# Fitting a nanobody to proteasome assembly chaperone 4

Proteasome assembly chaperone 4 presents a face of beta strands rich in aromatic and aliphatic side chains, mixed with a few polar ones and bordered by loops. This is the surface covered by our binder, a 117-residue nanobody.

Target sequence: MERPAAAGGGDVSLHNFSARLWEQLVHFHVMRLTDSLFLWVGATPHLRNLAVAMCTRYDSIPLSTALLGDTSDTMSTGLAQRLARKTSKQVFVSYNLPNTSSSFELLVESRIKEEMQAFPEKF

Starting nanobody: QWQLVESGGGLVQAGGSLRLSCTASGFILEGYINGWYRQTAGNEREWVAFILSEVLTVYADSVKGRFTISRDNAKNTVYLQMNSLKPEDTAVYYCAAYSYISFSTSWGQGTPVTVSS

Co-folded model of the target and the binder:
């Protein structure tokens, strides 16, 4: 597997990890840019949902909006908002696991936070 | 067979334009993160642009405003439109397709771009 190398033109970091959460193998892709973070979560290589969030200087609660998918996808927008607050970055989230319970979604978020603690430079 | 083939590189005067193309065979680009990297002699590859969806493109600061990445899903092709070229844009340009779920990246063979002053 080849990785892109960092250079003086701007920072990018690509990071993939996987976890078995209950009976589901979940894959995570993180692309860190200078002031932005992209997070993809899924089981198969589809991008059907996408949301973005960022903090404004007037409000500590990040603004979020869906860019792809329908309004029934609340995980992408919610996770983007919470991660934007945590990182103070513009955060894009694509959550691609269908029909997951709230309890499962907490496991997904917990696993992301664990990875952020272990490899903070990848976020 | 899974392949990426770049074309469109060449010699151009500063201030000029080129459009690079990268066509995939054996897989569908839309299911992957697609991007362009470049490499000058003696240096590591640096990213130039990614297209993650039709509504999400990202660029390195050095090319923002001058380069545009796009994708034509019907042709299974990703493009890099390079305008206002500078001598420091001289490099071999590589197309990449990055899997969301494996740690693998597919690379093209590269297309050289030379920008003369």
């Amino acid at each position: 597997m080849e990785r892109p190398a960092a250079a003086g033109g701007g920072d990018v970091s690509l990071h993939n990890f996987s976890a078995r959460l209950w009976e589901q193998l979940v894959h995570f892709h993180v692309m860190r840019l200078t002031d932005s973070l992209f997070l993809w979560v899924g089981a198969t290589p589809h991008l059907r949902n996408l949301a973005v969030a960022m903090c404004t200087r007037y409000d500590s609660i990040p603004l979020s909006t869906a860019l792809l998918g329908d309004t029934s996808d609340t995980m992408s927008t919610g996770l983007a908002q919470r991660l934007a607050r945590k990182t103070s970055k513009q955060v894009f989230v694509s959550y691609n696991l269908p029909n997951t319970s709230s309890s499962f979604e907490l496991l997904v978020e917990s696993r992301i936070k664990e990875e952020m603690q272990a490899f903070p430079e990848k976020f | 067979q899974w392949q990426l083939v770049e074309s469109g590189g060449g010699l151009v005067q500063a201030g000029g334009s080129l459009r690079l193309s990268c066509t995939a065979s054996g897989f569908i680009l839309e299911g992957y993160i697609n991007g362009w990297y470049r490499q000058t002699a003696g240096n590591e590859r640096e990213w130039v642009a990614f297209i993650l969806s039709e509504v999400l493109t990202v660029y390195a600061d050095s090319v923002k405003g001058r380069f545009t990445i796009s994708r034509d899903n019907a042709k299974n092709t990703v493009y890099l439109q390079m305008n206002s070229l500078k001598p420091e844009d001289t490099a071999v340009y590589y197309c990449a397709a990055y899997s969301y779920i494996s740690f693998s990246t597919s690379w093209g063979q590269g297309t050289p771009v030379t920008v003369s002053s």

Every structure and effect described here comes from a computational prediction, and none is measured. Residues are numbered sequentially along each chain, without an antibody numbering scheme.

At the start, the nanobody's CDR2 loop lies against the target's Met31, Phe38 and their nonpolar neighbours, while CDR3 covers the target around Asn16, His29 and Trp40. Each step mutates the baseline, meaning the best nanobody so far, and is compared with it.

## Step 1: Positions 50 and 52

Are phenylalanine 50 to methionine and leucine 52 to phenylalanine, together in CDR2, expected to enhance or reduce affinity?

Prediction: Reduce it sharply, so the baseline stays.

Phe50 normally rests on the target's Val12 and Met31, and Leu52 on its Met31 and Phe38. The variant cannot be placed reliably. Both replacements are hydrophobic, which suggests that this patch also cares about shape.

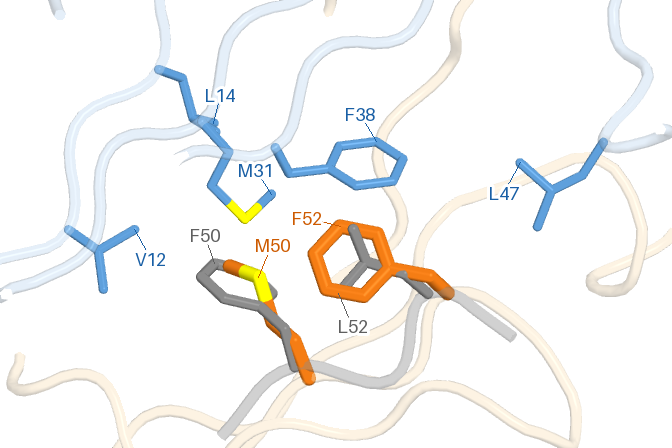
Phenylalanine 50 to methionine and leucine 52 to phenylalanine, with old side chains gray, new ones orange, and target residues including Val12, Met31 and Phe38 blue. The close-ups each come from a single predicted structure, whose polar contacts are dashed; the text follows the consensus of the predictions, so the two can differ.

## Step 2: Position 103

Does phenylalanine 103 to asparagine, in CDR3, give the target a stronger predicted partner?

Prediction: Yes, a stronger one, and it becomes the baseline.

The ring lies against the target's Asn16 and Phe17, whereas asparagine only grazes Asn16. The nanobody's Tyr98 also loses its hydrogen bond to that target asparagine. These losses do not explain the improvement.

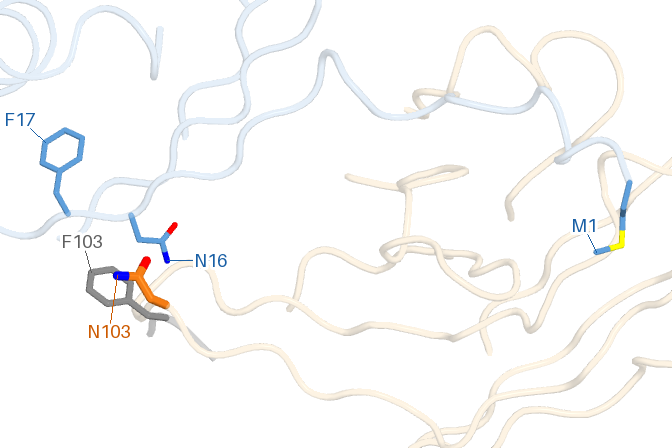
Phenylalanine 103 to asparagine, beside target Asn16 and Phe17.

## Step 3: Positions 56 and 98

Is the nanobody predicted to bind worse after leucine 56 to asparagine and tyrosine 98 to arginine?

Prediction: Yes, far worse, and neither is kept.

Leu56 in CDR2 nestles among the target's Phe38, Leu50 and Phe92, while Tyr98 in CDR3 meets its Leu14. No dependable arrangement emerges for the variant. An amide and a positive charge probably suit these oily partners poorly, though their effects cannot be separated.

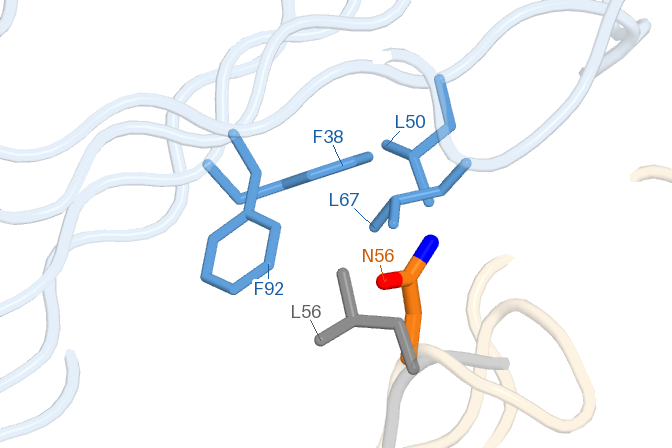
Leucine 56 to asparagine, overlaid on the baseline pose near target Phe38, Leu50 and Phe92.

## Step 4: Positions 98 and 103

What do tyrosine 98 to histidine and asparagine 103 to serine do to the modelled strength of the complex?

Prediction: They strengthen it, and both join the baseline.

His98 keeps the contact with target Leu14, and Ser103 still just brushes target Asn16. Nearby, the nanobody's Ile101 picks up target Pro45. Smaller side chains may let CDR3 settle more comfortably, but the credit belongs to the pair.

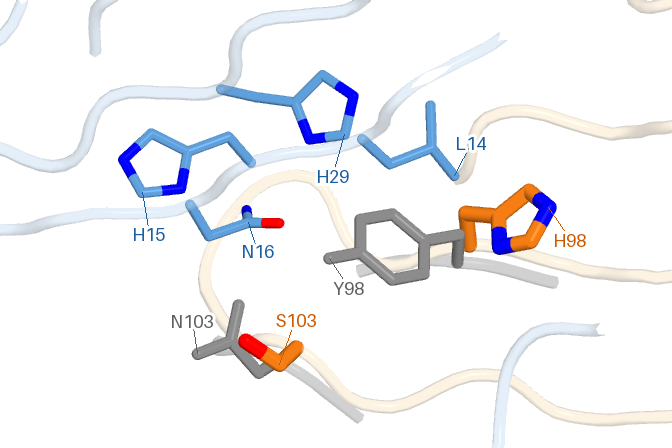
Tyrosine 98 to histidine and asparagine 103 to serine, with target Leu14, Asn16 and His29.

## Step 5: Position 53

Should we expect serine 53 to phenylalanine, in CDR2, to raise or lower affinity?

Prediction: Lower it greatly, so serine stays.

Serine touches target Leu47, and the ring extends to target Leu50 as well. The nanobody's Tyr100 also gains contact with Leu47. The added hydrophobic packing looks attractive and leaves the decline unexplained.

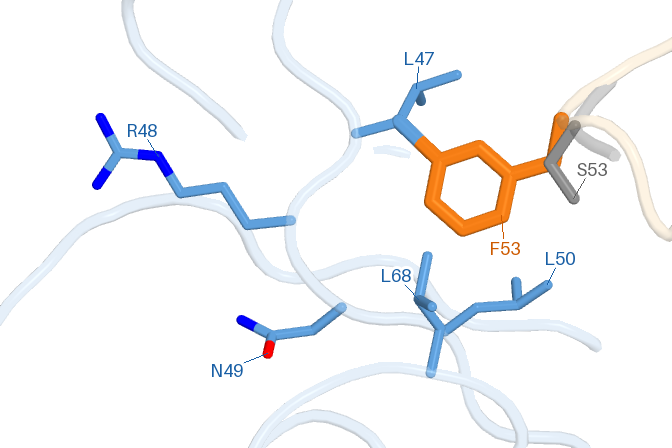
Serine 53 to phenylalanine, near target Leu47 and Leu50.

## Step 6: Positions 100 and 102

Do tyrosine 100 to isoleucine and serine 102 to threonine make a stronger predicted partner?

Prediction: No, a much weaker one, and the baseline holds.

In CDR3, Tyr100 fits against the target's His29, Phe38, Trp40 and Pro45, and both original residues hydrogen-bond to target Asn16 through their backbones. The variant has no trustworthy pose. Losing the ring could be responsible, as could crowding the backbone with branched side chains.

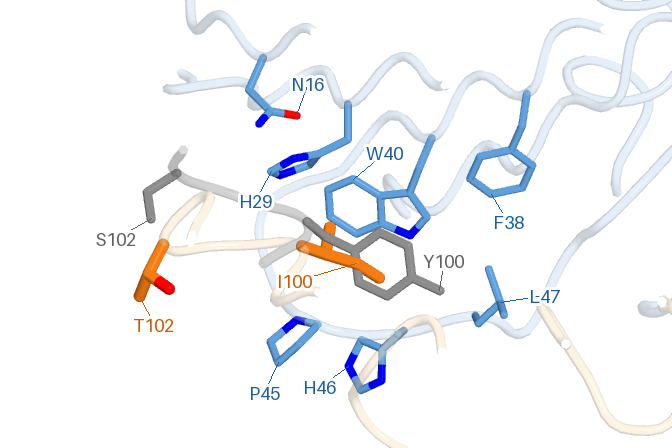
Tyrosine 100 to isoleucine and serine 102 to threonine, with target Asn16, His29, Phe38 and Trp40.

## Step 7: Position 100

Does tyrosine 100 to alanine worsen predicted binding?

Prediction: Yes, severely, so tyrosine remains.

This time the position changes alone, and the nanobody again lacks a reliable placement. Alanine can still make backbone hydrogen bonds, but its methyl group cannot span the target's His29, Phe38, Trp40 and Pro45. The tyrosine side chain therefore looks like an anchor.

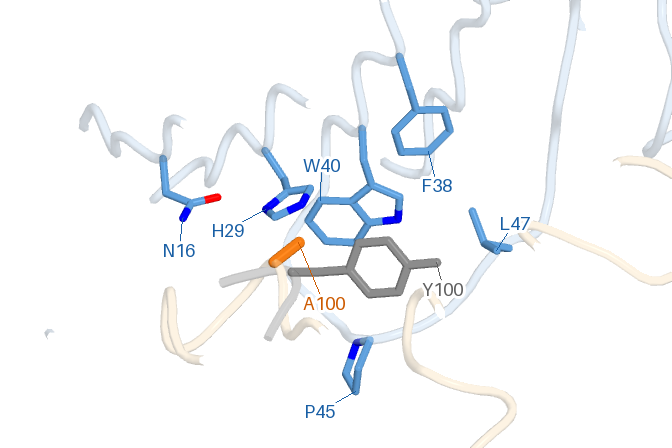
Tyrosine 100 to alanine, among target His29, Phe38, Trp40 and Pro45.

## Step 8: Positions 50 and 56

How do phenylalanine 50 to isoleucine and leucine 56 to isoleucine affect the complex's computed strength?

Prediction: They weaken it greatly and are dropped.

Ile50 holds target Met31 but loses Val12. Ile56 keeps target Leu50 while trading Phe38 and Phe92 for Leu67. The whole nanobody shifts, and its Ser99 loses a backbone hydrogen bond to target Asn16. Reshaping CDR2 apparently disturbs CDR3 too.

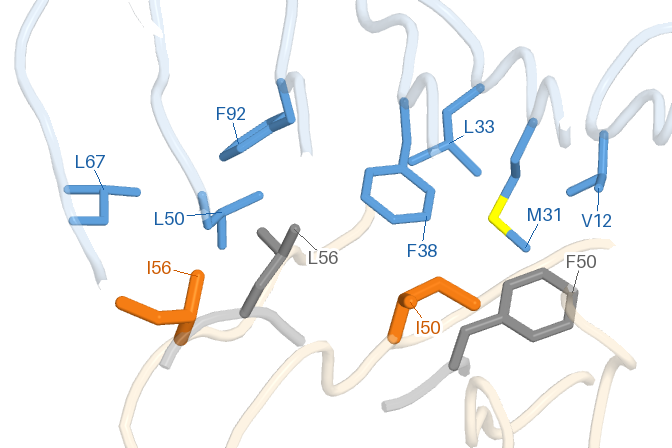
Phenylalanine 50 to isoleucine and leucine 56 to isoleucine, with target Val12, Met31, Phe38 and Phe92.

## Step 9: Position 55

Is valine 55 to isoleucine expected to enhance or reduce affinity?

Prediction: Neither, so the baseline keeps valine.

This CDR2 valine touches target Leu68, and the longer isoleucine also reaches target Leu50 and Leu67. The chemistry matches, yet the extra contact brings no clear benefit.

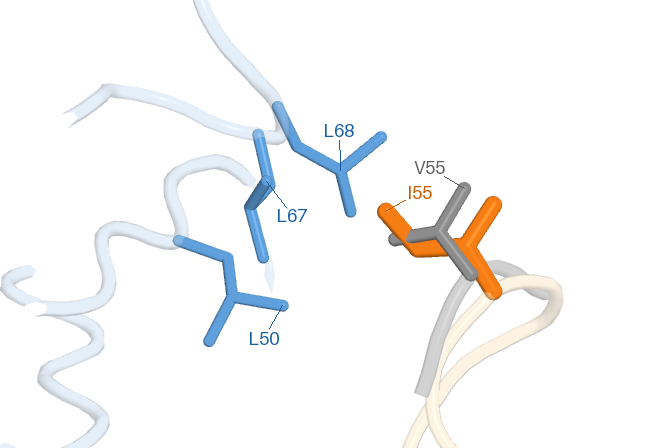
Valine 55 to isoleucine, beside target Leu50, Leu67 and Leu68.

## Step 10: Position 103

Does serine 103 to aspartate offer the target a stronger modelled partner?

Prediction: No, a weaker one, and serine stays.

Either residue only skims target Asn16, so the contacts offer no explanation. One possibility is that a negative charge near the interface gives up some water without gaining a partner.

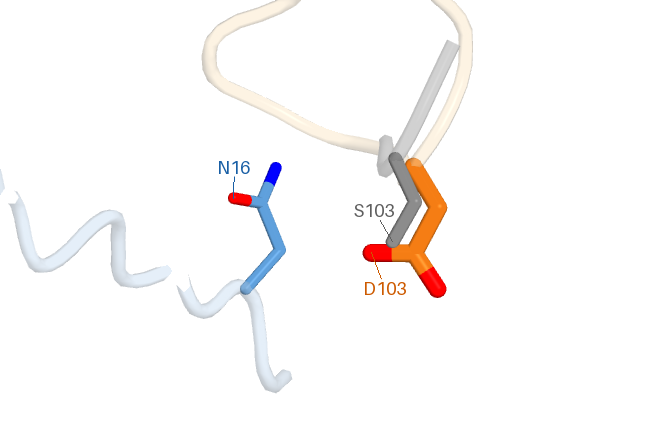
Serine 103 to aspartate, next to target Asn16.

## Step 11: Positions 50 and 56

Is binding expected to suffer after phenylalanine 50 to arginine and leucine 56 to aspartate?

Prediction: Yes, badly, and both are discarded.

The original residues cover the target's Val12, Met31, Phe38, Leu50 and Phe92, and the variant finds no convincing position. Burying charges against nonpolar side chains is costly, which is a likely reason.

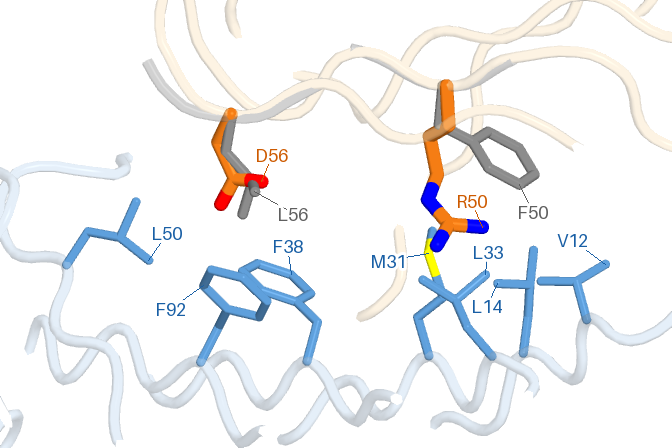
Phenylalanine 50 to arginine and leucine 56 to aspartate, overlaid on the baseline pose near target Val12, Met31, Phe38 and Phe92.

## Step 12: Positions 31 and 52

What do glycine 31 to isoleucine and leucine 52 to asparagine do to the predicted complex?

Prediction: They weaken it drastically, leaving the baseline unchanged.

Gly31 in CDR1 sits just within reach of target Pro45, and Leu52 covers target Met31 and Phe38. The variant's placement is uncertain. New bulk at 31, a polar amide at 52, or both could be at fault.

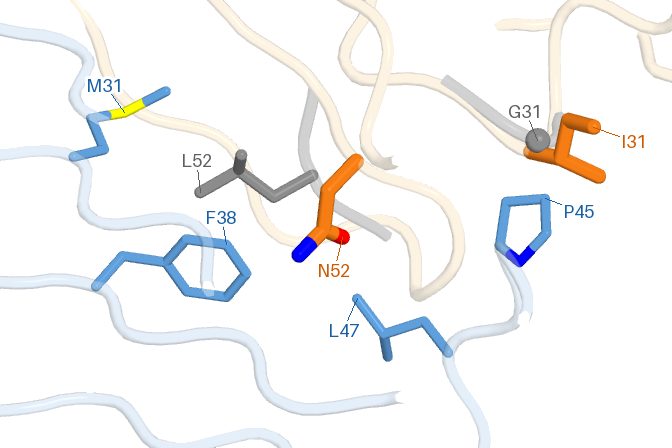
Glycine 31 to isoleucine and leucine 52 to asparagine, overlaid on the baseline pose near target Met31, Phe38 and Pro45.

## Step 13: Positions 98 and 103

Are histidine 98 to tyrosine and serine 103 to glutamine expected to raise or lower affinity?

Prediction: Lower it greatly, so neither carries forward.

Tyrosine meets target Leu14 as histidine does. Glutamine turns a glancing contact with target Asn16 into a hydrogen bond to its backbone, and the nanobody moves. The new bond may come at the expense of the overall fit, although restoring tyrosine could also contribute.

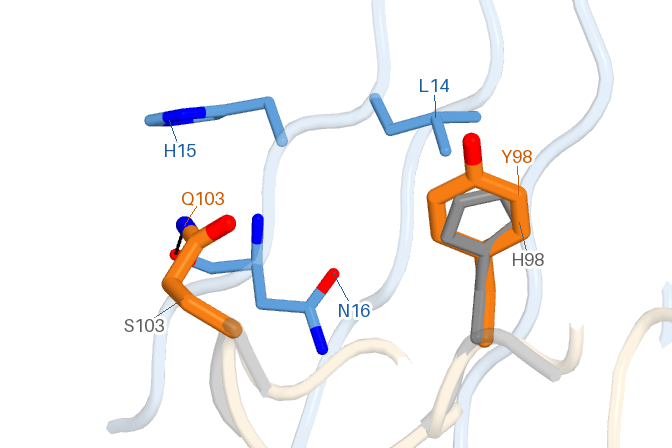
Histidine 98 to tyrosine and serine 103 to glutamine, with target Leu14, His15 and Asn16.

## Step 14: Positions 52 and 102

Do leucine 52 to isoleucine and serine 102 to asparagine yield a stronger predicted partner?

Prediction: Yes, and both enter the baseline.

Ile52 covers the same target residues as leucine, Met31 and Phe38, and Asn102 preserves the backbone hydrogen bond to target Asn16. A subtly better fit is plausible, but the contacts reveal neither the cause nor which mutation matters.

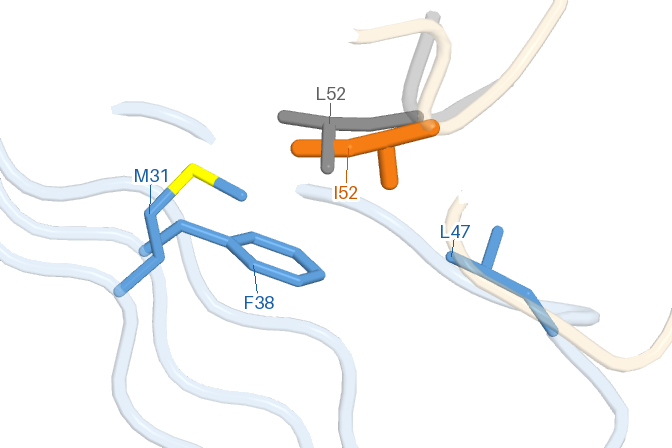
Leucine 52 to isoleucine, beside target Met31 and Phe38.

## Step 15: Position 56

Is the nanobody a worse predicted binder after leucine 56 to isoleucine?

Prediction: Yes, it binds worse, so leucine remains.

Isoleucine retains the target's Phe38, Leu50 and Phe92 but loses Ala5. The nanobody's Trp47 also leaves target Leu33, while its Ser53 gains target Leu47. Since leucine and isoleucine are isomers, the position of the branch seems to matter here.

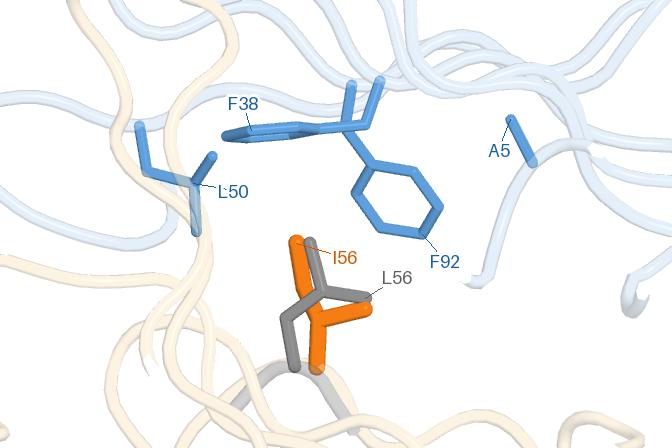
Leucine 56 to isoleucine, among target Ala5, Phe38, Leu50 and Phe92.

## Step 16: Positions 52 and 98

How do isoleucine 52 to threonine and histidine 98 to glutamate change the complex's modelled strength?

Prediction: They weaken it severely and are set aside.

Ile52 normally meets target Met31 and Phe38, and His98 meets target Leu14. The variant cannot be positioned with confidence. A hydroxyl and a carboxylate are probably poor company for these hydrophobic residues, though either might dominate the loss.

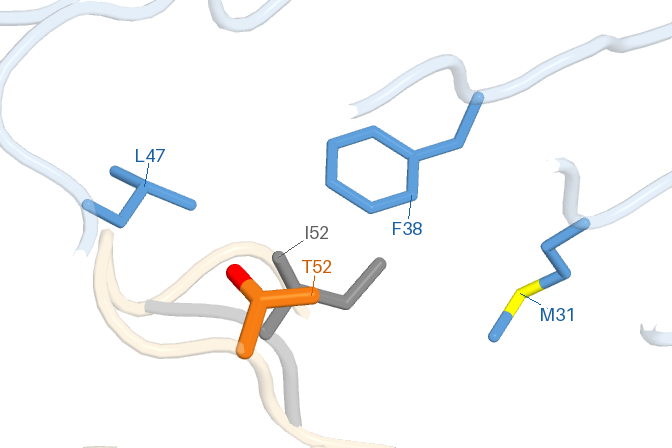
Isoleucine 52 to threonine, overlaid on the baseline pose near target Met31 and Phe38.

## Step 17: Positions 99 and 100

Should we expect serine 99 to aspartate and tyrosine 100 to valine to enhance or reduce affinity?

Prediction: Reduce it steeply, so the baseline stands.

Ser99 makes backbone hydrogen bonds to target Asn16 and His29, beside Tyr100 in its aromatic niche. The variant has no reliable pose. Given step 7, losing the ring may be enough, leaving aspartate's role unknown.

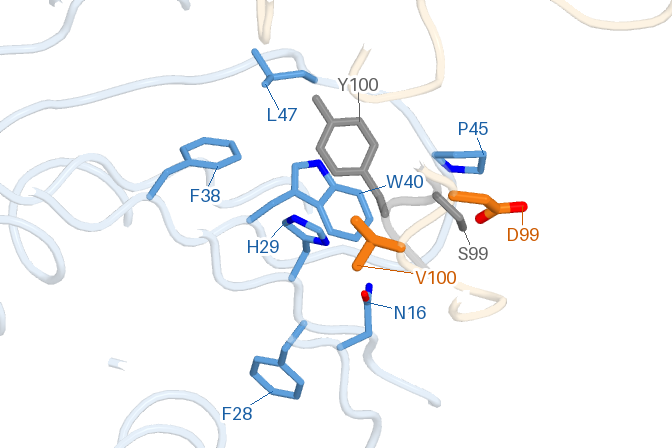
Serine 99 to aspartate and tyrosine 100 to valine, overlaid on the baseline pose near target Asn16, His29 and Trp40.

## Step 18: Positions 50 and 99

Do phenylalanine 50 to leucine and serine 99 to threonine give the target a stronger computed partner?

Prediction: No, a weaker one, and neither is kept.

Leu50 still reaches target Val12 and Met31. Thr99 keeps the backbone hydrogen bond to target His29 but loses the one to Asn16, and the nanobody's Tyr100 parts from target Pro45. A disturbed CDR3 could explain the decline, as could the missing ring at 50.

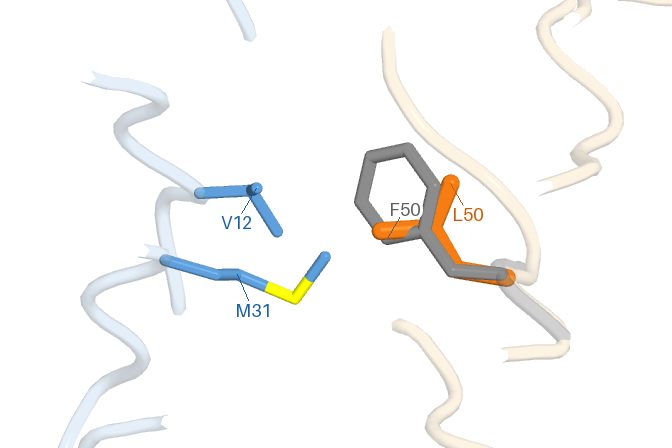
Phenylalanine 50 to leucine, beside target Val12 and Met31.

## What this target wants

The best design comes from step 14, and its predicted binding is far better than the starting nanobody's. It carries leucine 52 to isoleucine, tyrosine 98 to histidine, serine 102 to asparagine and phenylalanine 103 to serine.

Final nanobody: QWQLVESGGGLVQAGGSLRLSCTASGFILEGYINGWYRQTAGNEREWVAFIISEVLTVYADSVKGRFTISRDNAKNTVYLQMNSLKPEDTAVYYCAAHSYINSSTSWGQGTPVTVSS

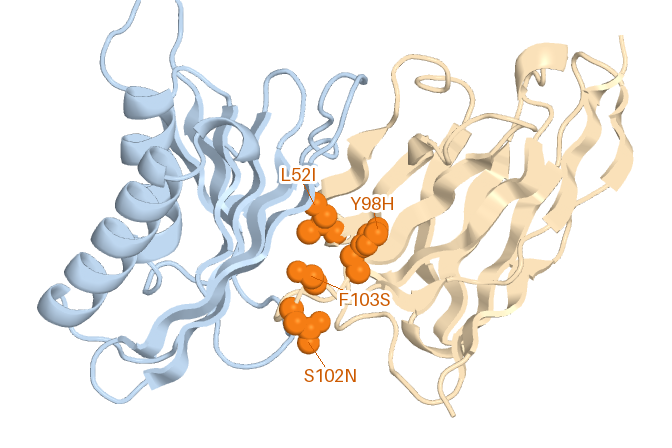
The final complex, with the target pale blue, the nanobody pale orange and side chains that differ from the start as orange spheres.

In CDR2, the predictions favor hydrophobic side chains of particular shapes: Phe50 over target Val12 and Met31, Ile52 over target Met31 and Phe38, and leucine in preference to isoleucine at 56. The nanobody's Ile33 and Val58 extend this packing, while its framework residues Trp47 and Asp61 hydrogen-bond to the target's N-terminal loop.

In CDR3, they favor Tyr100 against the target's aromatic cluster, supported by Ile101, with backbone hydrogen bonds from positions 99, 100 and 102 to target Asn16. Histidine at 98 with a small, uncharged serine at 103 is the best pairing tried.

The predictions argue against removing the ring at 100, placing a bulky ring at 53 or aspartate at 103, and bringing polar or charged side chains to the hydrophobic positions 50, 52 and 56.